The binder covered a patch of a bacterial SnoaL-like domain-containing protein made up of one face of a helix, the strands beside it, nearby loops and the C-terminal tail. The binder was a nanobody (VHH), and all of its CDR loops reached this surface. Every structure and outcome described here came from computational prediction, and none was measured.

Target sequence: MTHPLKLTWETYTASWKAATPTEKQTLFAQSLDPQCVYNDPNVAAQGWRELTAYMEAFHQQVPGGHFQTKTFVSHHQQSMATWNMLDGNGQVIGEGTSYGKYNDQGKLVAMTGFFAAA

Starting nanobody: QVKLEESGGGSVQAGGSLRLSCAASGHISSNGIMGWFRQVPGKEREGVARIFTRSGVTWYADSVRDRFTISQDNAKNTVYLQMNSLKLEDTAIYYCTLSNFGDRGFQNVERVWGQGTQVTVSS

Structure prediction before any mutation:
């Protein structure tokens, strides 16, 4: 049985790979609160519109880029996941860790990514 | 190296307007985020407004929404902050920032900061 929060996390993760804004928004509706906050060392993005713009910026630099979850643990409506960043050819070009926070409906309200900045 | 040069700060009475400019020079990617933070002495910097330079998507802090407008002139690598209906609490040092999404992999982005420009709002 797949843990409900892991299903939400994987739906959100898939949105990074989705080719169009419409496909991303379909996945957002299933996984993200509309007022969600995304942070990583590069950006603070609030809401689906800003997050889409950041994902679009990512694809400008990494065509076909996406993420693959390696590990996932959760408790008390929070999660920690490790992941690989892959290019369009499937090569691992980065890695990191992300914290997730979920609301009572099981949707993400905060996603915070960590990766080396040095 | 990328450099940012702010201008347009100064003193104005409450209810007045100012327009800040930030010109970027050096190697500028069309794919980035430019924007403004402000800092009151003794407090942490806070985000004011930002724009994704390729898509034109904007964001505003709640405290300035509907009073401030960020815009860009991509031909000049310049962003502007139109500040209307200024309040005493808008008094701060305003810093321009740029995140250039460059060729060195997406996880190696460096944020560049300007020197800051003072905005003072008086009653």
């Amino acid at each position: 049985m797949t843990h409900p929060l892991k299903l939400t996390w994987e739906t959100y993760t898939a949105s990074w790979k989705a080719a169009t804004p419409t496909e991303k928004q379909t996945l957002f509706a299933q996984s993200l609160d509309p007022q969600c906050v995304y942070n990583d060392p590069n950006v603070a993005a609030q809401g689906w519109r800003e997050l889409t713009a950041y994902m679009e910026a990512f694809h400008q630099q990494v065509p076909g880029g996406h993420f693959q979850t390696k590990t996932f643990v959760s408790h008390h409506q929070q999660s920690m996941a490790t992941w690989n960043m892959l290019d369009g050819n499937g090569q691992v070009i980065g890695e990191g860790t992300s914290y997730g926070k979920y609301n009572d409906q099981g949707k993400l309200v905060a996603m915070t990514g960590f990766f080396a900045a040095a | 190296q990328v450099k940012l040069e702010e201008s347009g700060g100064g003193s104005v009475q409450a209810g007045g307007s100012l327009r800040l400019s930030c010109a970027a020079s050096g190697h500028i990617s069309s794919n980035g985020i430019m924007g403004w933070f402000r800092q009151v002495p003794g407090k942490e910097r806070e985000g004011v407004a930002r724009i994704f330079t390729r898509s034109g998507v904007t964001w505003y802090a709640d405290s300035v929404r509907d009073r401030f407008t960020i815009s860009q002139d991509n031909a000049k690598n310049t962003v502007y902050l139109q500040m209307n209906s200024l309040k005493l609490e808008d008094t701060a040092i305003y810093y321009c920032t740029l995140s250039n999404f460059g060729d060195r992999g997406f996880q190696n982005v460096e944020r560049v900061w300007g020197q800051g420009t003072q905005v003072t709002v008086s009653s």

Residues were numbered sequentially along each chain, without an antibody numbering scheme. Each step mutated the template, the best nanobody so far, and was compared with it.

## Step 1: S99V

In CDR3, the binder's S99 only grazed the target's N42. Valine here was predicted to be very helpful, and it entered the template. V99 lightly touched target N42 and V43, while the binder's F101 settled against V43 and its R111 hydrogen-bonded to the N42 backbone. The branched side chain probably helped by positioning the surrounding loop.

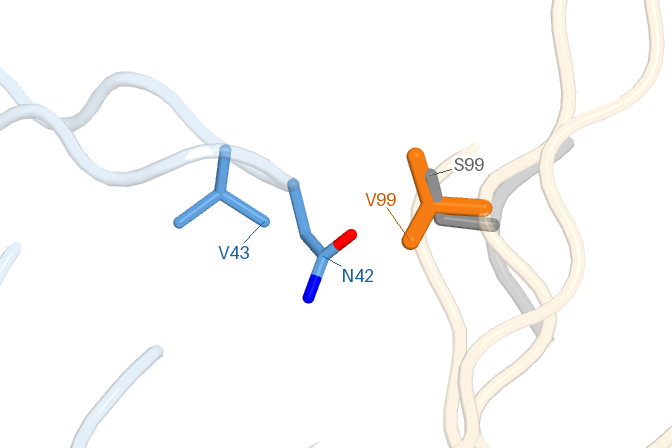
S99V is shown beside target N42 and V43, with the old side chain gray, the new one orange and target residues blue. In every panel, a dashed line is a polar contact in that particular model; the text counts only contacts that most of the models share.

## Step 2: V57P

V57 of the binder's CDR2 rested on R49 and A53 of the target helix. Proline was predicted to be severely harmful and was dropped. No reliable binding arrangement emerged. Proline restricts the backbone and lacks an amide hydrogen, so it may have distorted CDR2.

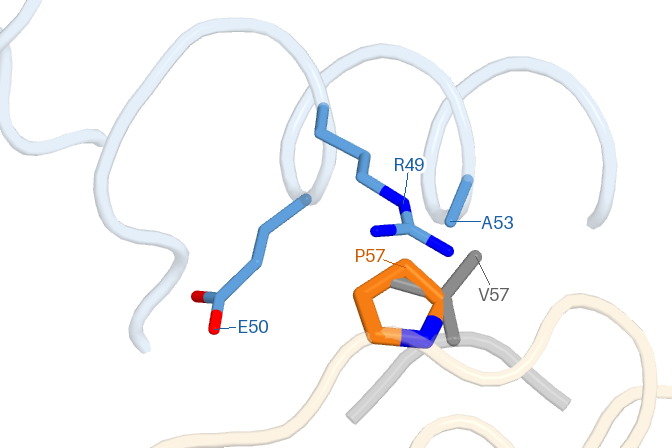
V57P is shown with target R49, E50 and A53.

## Step 3: F101Q

The binder's F101, in CDR3, lay against target V43, Y54, A57 and Q61. The prediction for glutamine was strongly harmful, so phenylalanine stayed. The complex could not be modelled with confidence. A flexible, polar amide was presumably a poor substitute for a flat ring on this largely nonpolar patch.

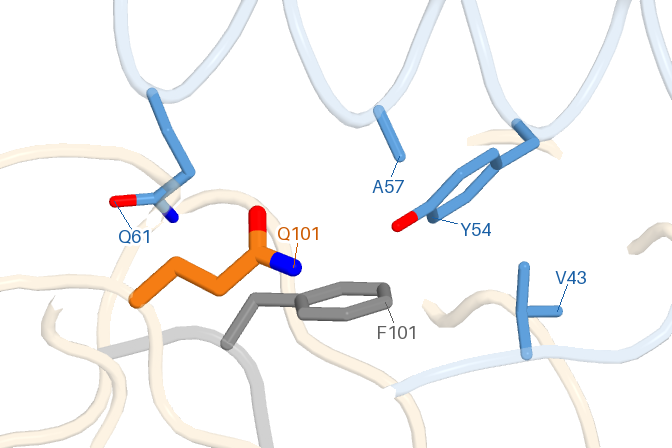
F101Q is shown with target V43, Y54, A57 and Q61.

## Step 4: W59F

W59 in the binder's CDR2 hydrogen-bonded to target Q46 and leaned on E50. Phenylalanine was predicted to be very harmful and was discarded. F59 contacted target R49, E50 and A53, but had no ring NH to donate to Q46. Neighbors shifted too, with the binder's I33 leaving target V43 and its F52 leaving target E50. The lost hydrogen bond and altered fit likely both mattered.

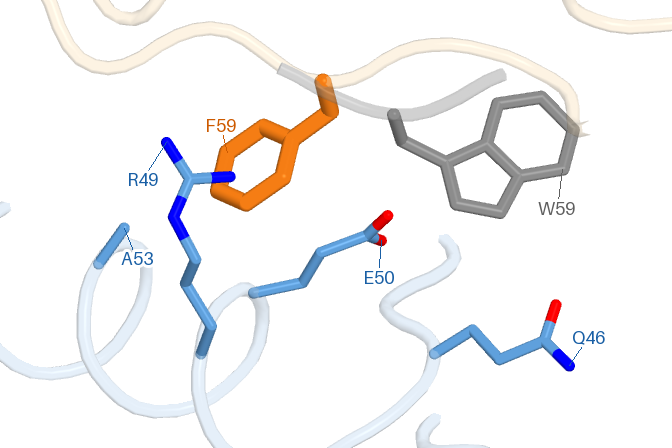
W59F is shown with target Q46, R49, E50 and A53.

## Step 5: D103N+N108V

In the binder's CDR3, D103 brushed target Q61 and N108 brushed target A118. Together the mutations were predicted to be highly harmful, and neither was kept. N103 remained marginal, while V108 made closer contact with A118 and the binder's V57 reached target E50. These contacts did not explain the decline, nor could either mutation be singled out.

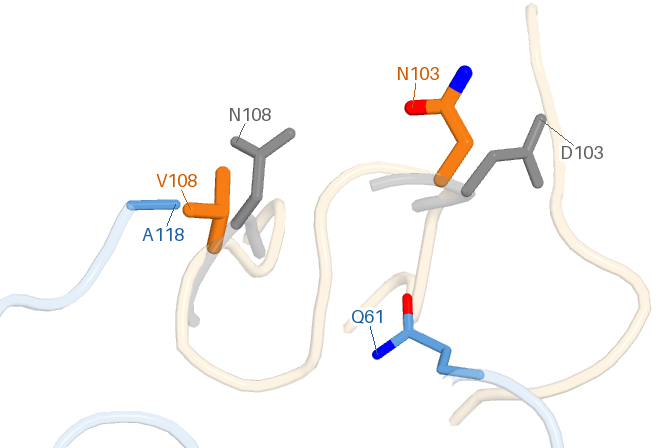
D103N+N108V is shown with target Q61 and A118.

## Step 6: F52L

The ring of the binder's F52, in CDR2, covered E50, A53 and Y54 on the target helix. Leucine was predicted to be very harmful, leaving the template unchanged. The nanobody could no longer be placed reliably. Hydrophobicity alone seemed insufficient where a broad aromatic face had been.

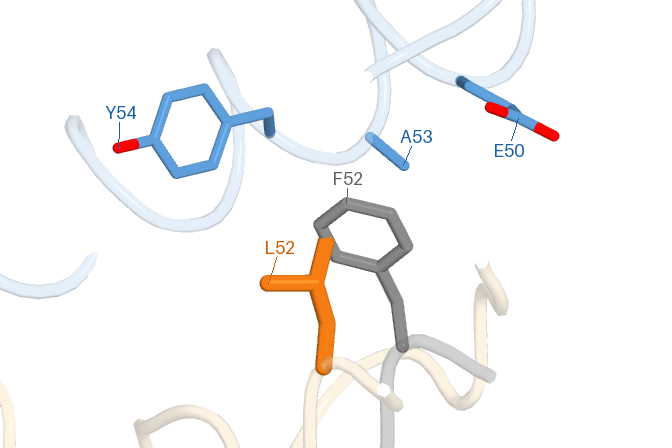
F52L is shown with target E50, A53 and Y54.

## Step 7: D103S

The binder's D103 made only glancing contact with target Q61. Serine was predicted to be helpful and was carried forward. S103 was just as peripheral, although the binder's R50 now pressed against target E50. The benefit may have come indirectly through loop shape, since the local contacts offered no explanation.

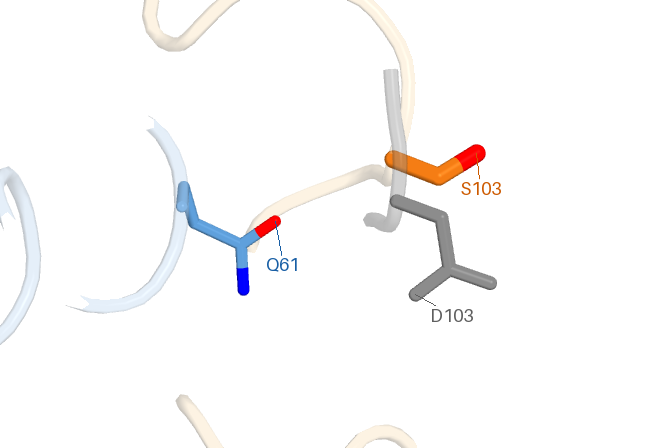
D103S is shown with target Q61.

## Step 8: F101Y

This step returned to the binder's F101, which sat against target V43, Y54, A57 and Q61. Adding a hydroxyl was predicted to be severely harmful, and tyrosine was rejected. As with glutamine, no trustworthy complex resulted. Both replacements introduced a polar group, suggesting a site that suited a plain nonpolar ring.

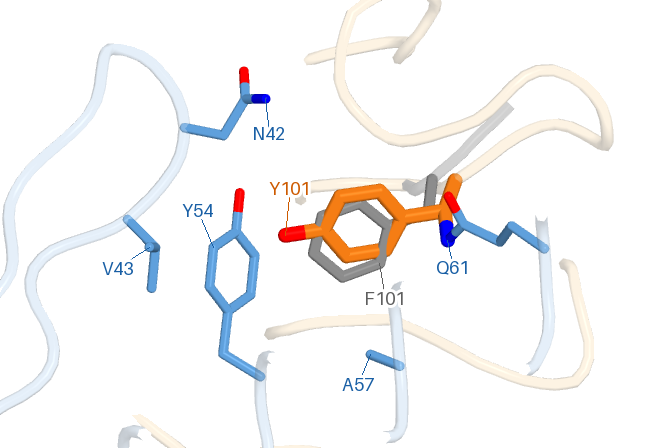
F101Y is shown with target N42, V43, Y54, A57 and Q61.

## Step 9: V109P+R111K

Late in the binder's CDR3, V109 rested on target N42, and R111 hydrogen-bonded to that residue's backbone. The pair was predicted to be helpful, and both joined the template. P109 stayed against N42, while K111 hydrogen-bonded to N42 and to the backbones of target P41 and A118. The binder's G102 and R104 gained backbone hydrogen bonds to target Q61, although its F101 drew away from target V43 and Q61. Proline may have stiffened the loop while lysine tied it down, but their contributions were not separated.

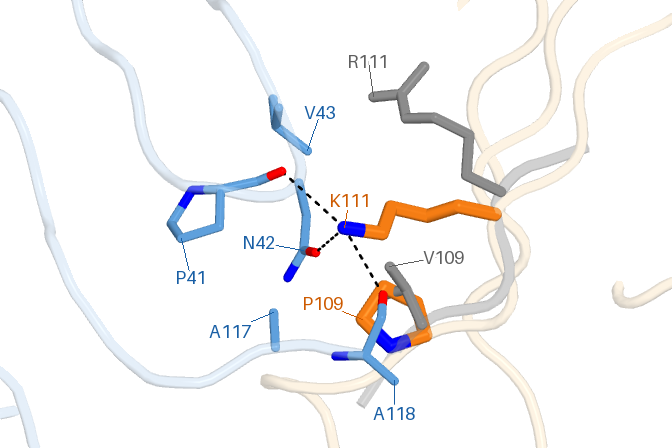
V109P+R111K is shown with target P41, N42, V43, A117 and A118.

## Step 10: V99M

The binder's V99 sat at the very edge of contact with target N42. Methionine was predicted to be harmful, so valine remained. M99 lay more firmly on N42, but the binder's V57 lost touch with target E50. A longer, flexible side chain perhaps supported the loop less well than compact valine.

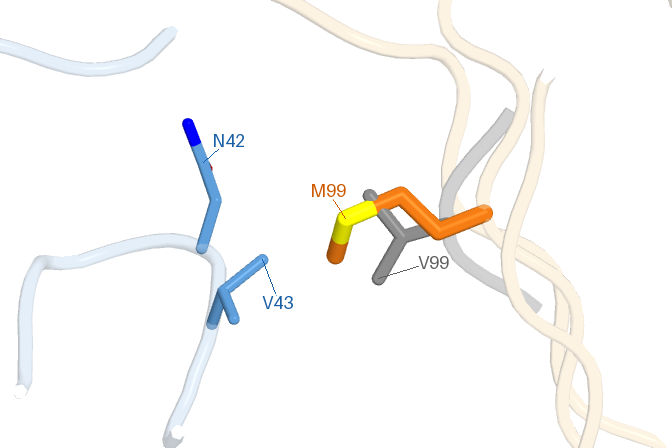
V99M is shown with target N42 and V43.

## Step 11: G102V

G102 in the binder's CDR3 hydrogen-bonded through its backbone to target Q61. Valine was predicted to be harmless, but offered no advantage and was not adopted. V102 preserved that bond, though some other contacts lapsed, including the one from binder R104 to target Q61. A position that bonded through its backbone could apparently accommodate a side chain.

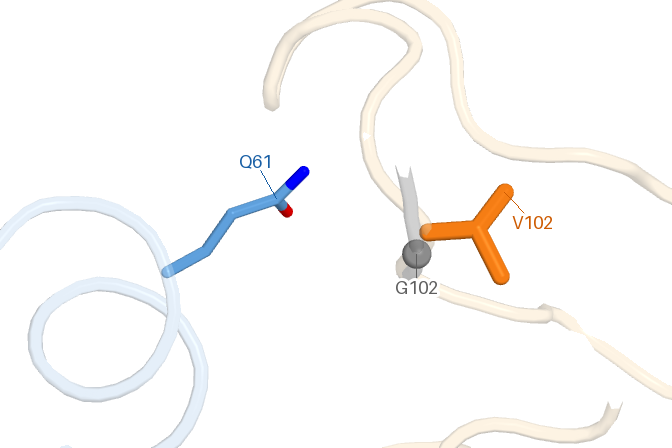
G102V is shown with target Q61.

## Step 12: F52Q+N108S

The binder's F52 covered target E50, A53 and Y54, and its N108 now lay against target A118 and hydrogen-bonded to its backbone. This combination was predicted to be very harmful and was set aside. Q52 hydrogen-bonded to the backbones of target E50 and Y54 and still touched A53, whereas S108 lost the bond to A118. Given the leucine result, removing the ring was a plausible cause, but serine may have contributed.

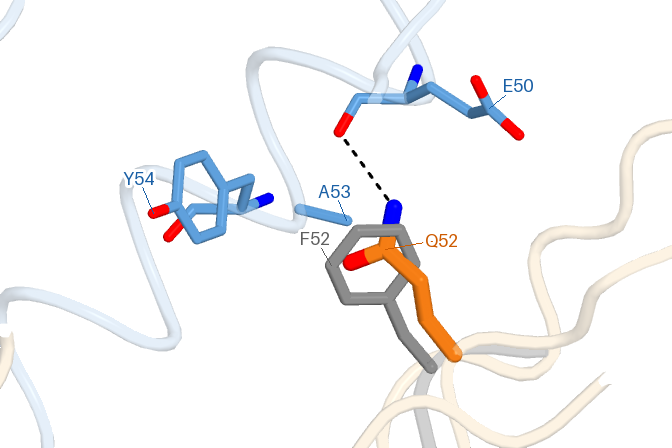
F52Q is shown with target E50, A53 and Y54.

## Step 13: R50K

R50 of the binder's CDR2 formed a salt bridge with target E50, hydrogen-bonded to the backbone of target A44 and nestled against both residues. Lysine was predicted to be harmful, and arginine was retained. K50 kept the salt bridge and hydrogen bond but lost the close packing. Arginine's broad guanidinium group thus appeared to supply shape as well as charge.

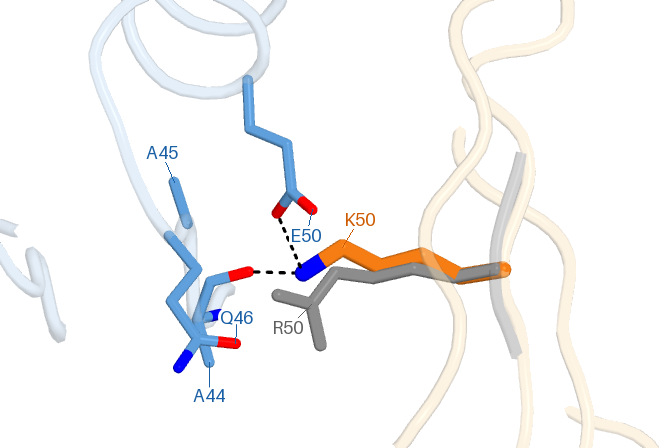
R50K is shown with target A44, A45, Q46 and E50.

## Step 14: W59L+Q107R

The binder's W59 hydrogen-bonded to target Q46 and leaned on E50. Its Q107, in CDR3, lay on target M85 and F115 and hydrogen-bonded to N42 and the E95 backbone. The double mutation was predicted to be harmful and went no further. R107 kept those contacts and added target G94. L59 still touched E50 but lost the Q46 bond, and the binder's R50 lost its salt bridge. The parallel with W59F pointed toward the missing tryptophan, although Q107R was never tested alone.

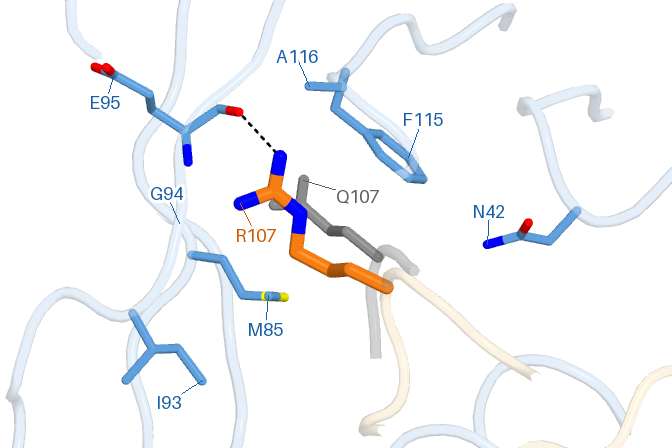
Q107R is shown with target N42, M85, I93, G94, E95, F115 and A116.

## Step 15: V99A

The binder's V99 still only skimmed target N42. Shortening it to alanine was predicted to be strongly harmful, and valine stayed. A99 skimmed N42 too, but the binder's R104 lost its bond to target Q61 and its F106 left target M85. With serine and alanine smaller and methionine longer, valine's size and branching seemed best suited to bracing CDR3.

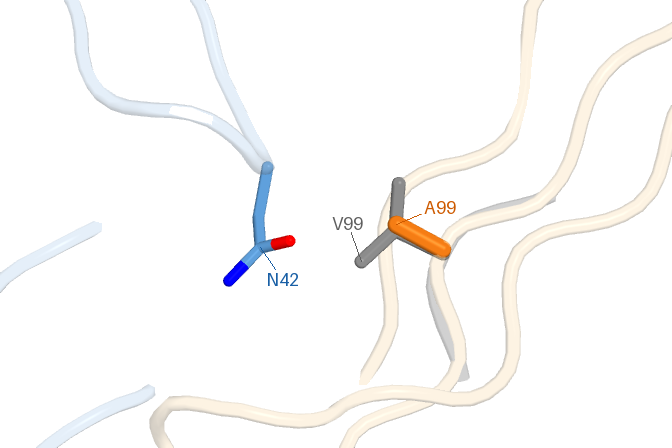
V99A is shown with target N42.

## The resulting design

The best design was the template from step 9, carrying S99V+D103S+V109P+R111K. It had a confidently modelled interface and was predicted to be a large improvement on the starting nanobody.

Final nanobody: QVKLEESGGGSVQAGGSLRLSCAASGHISSNGIMGWFRQVPGKEREGVARIFTRSGVTWYADSVRDRFTISQDNAKNTVYLQMNSLKLEDTAIYYCTLVNFGSRGFQNPEKVWGQGTQVTVSS

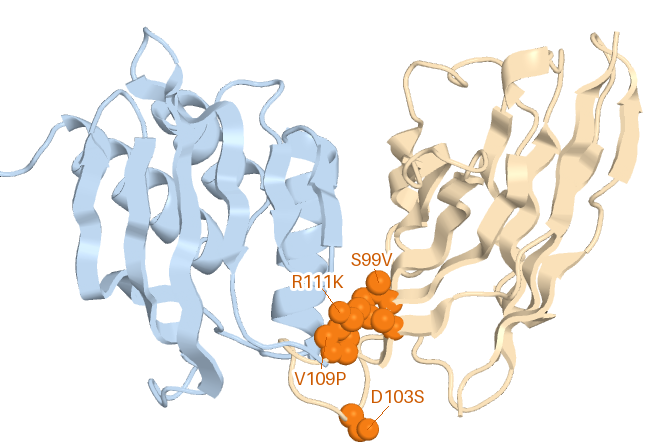
The whole final complex is shown with the target pale blue, the binder pale orange and the side chains that differ from the start as orange spheres.

## What this target wanted

Along the target helix, the predictions favored phenylalanines at binder positions 52 and 101, both against target Y54. They also favored the binder's R50 for packing and charge pairing with target E50, and its W59 for a large ring able to hydrogen-bond to target Q46. The binder's F106 and Q107 covered target M85 and its neighbors, though neither was varied alone.

The predicted gains all came from CDR3: a compact, branched valine at 99, a small serine at 103, and proline at 109 together with lysine at 111, beside the target's N42 loop. Position 102 tolerated valine. The predictions argued against proline at binder position 57, polar groups at 101, nonaromatic residues at 52, smaller side chains at 59, lysine at 50, and either shrinking or lengthening the valine at 99.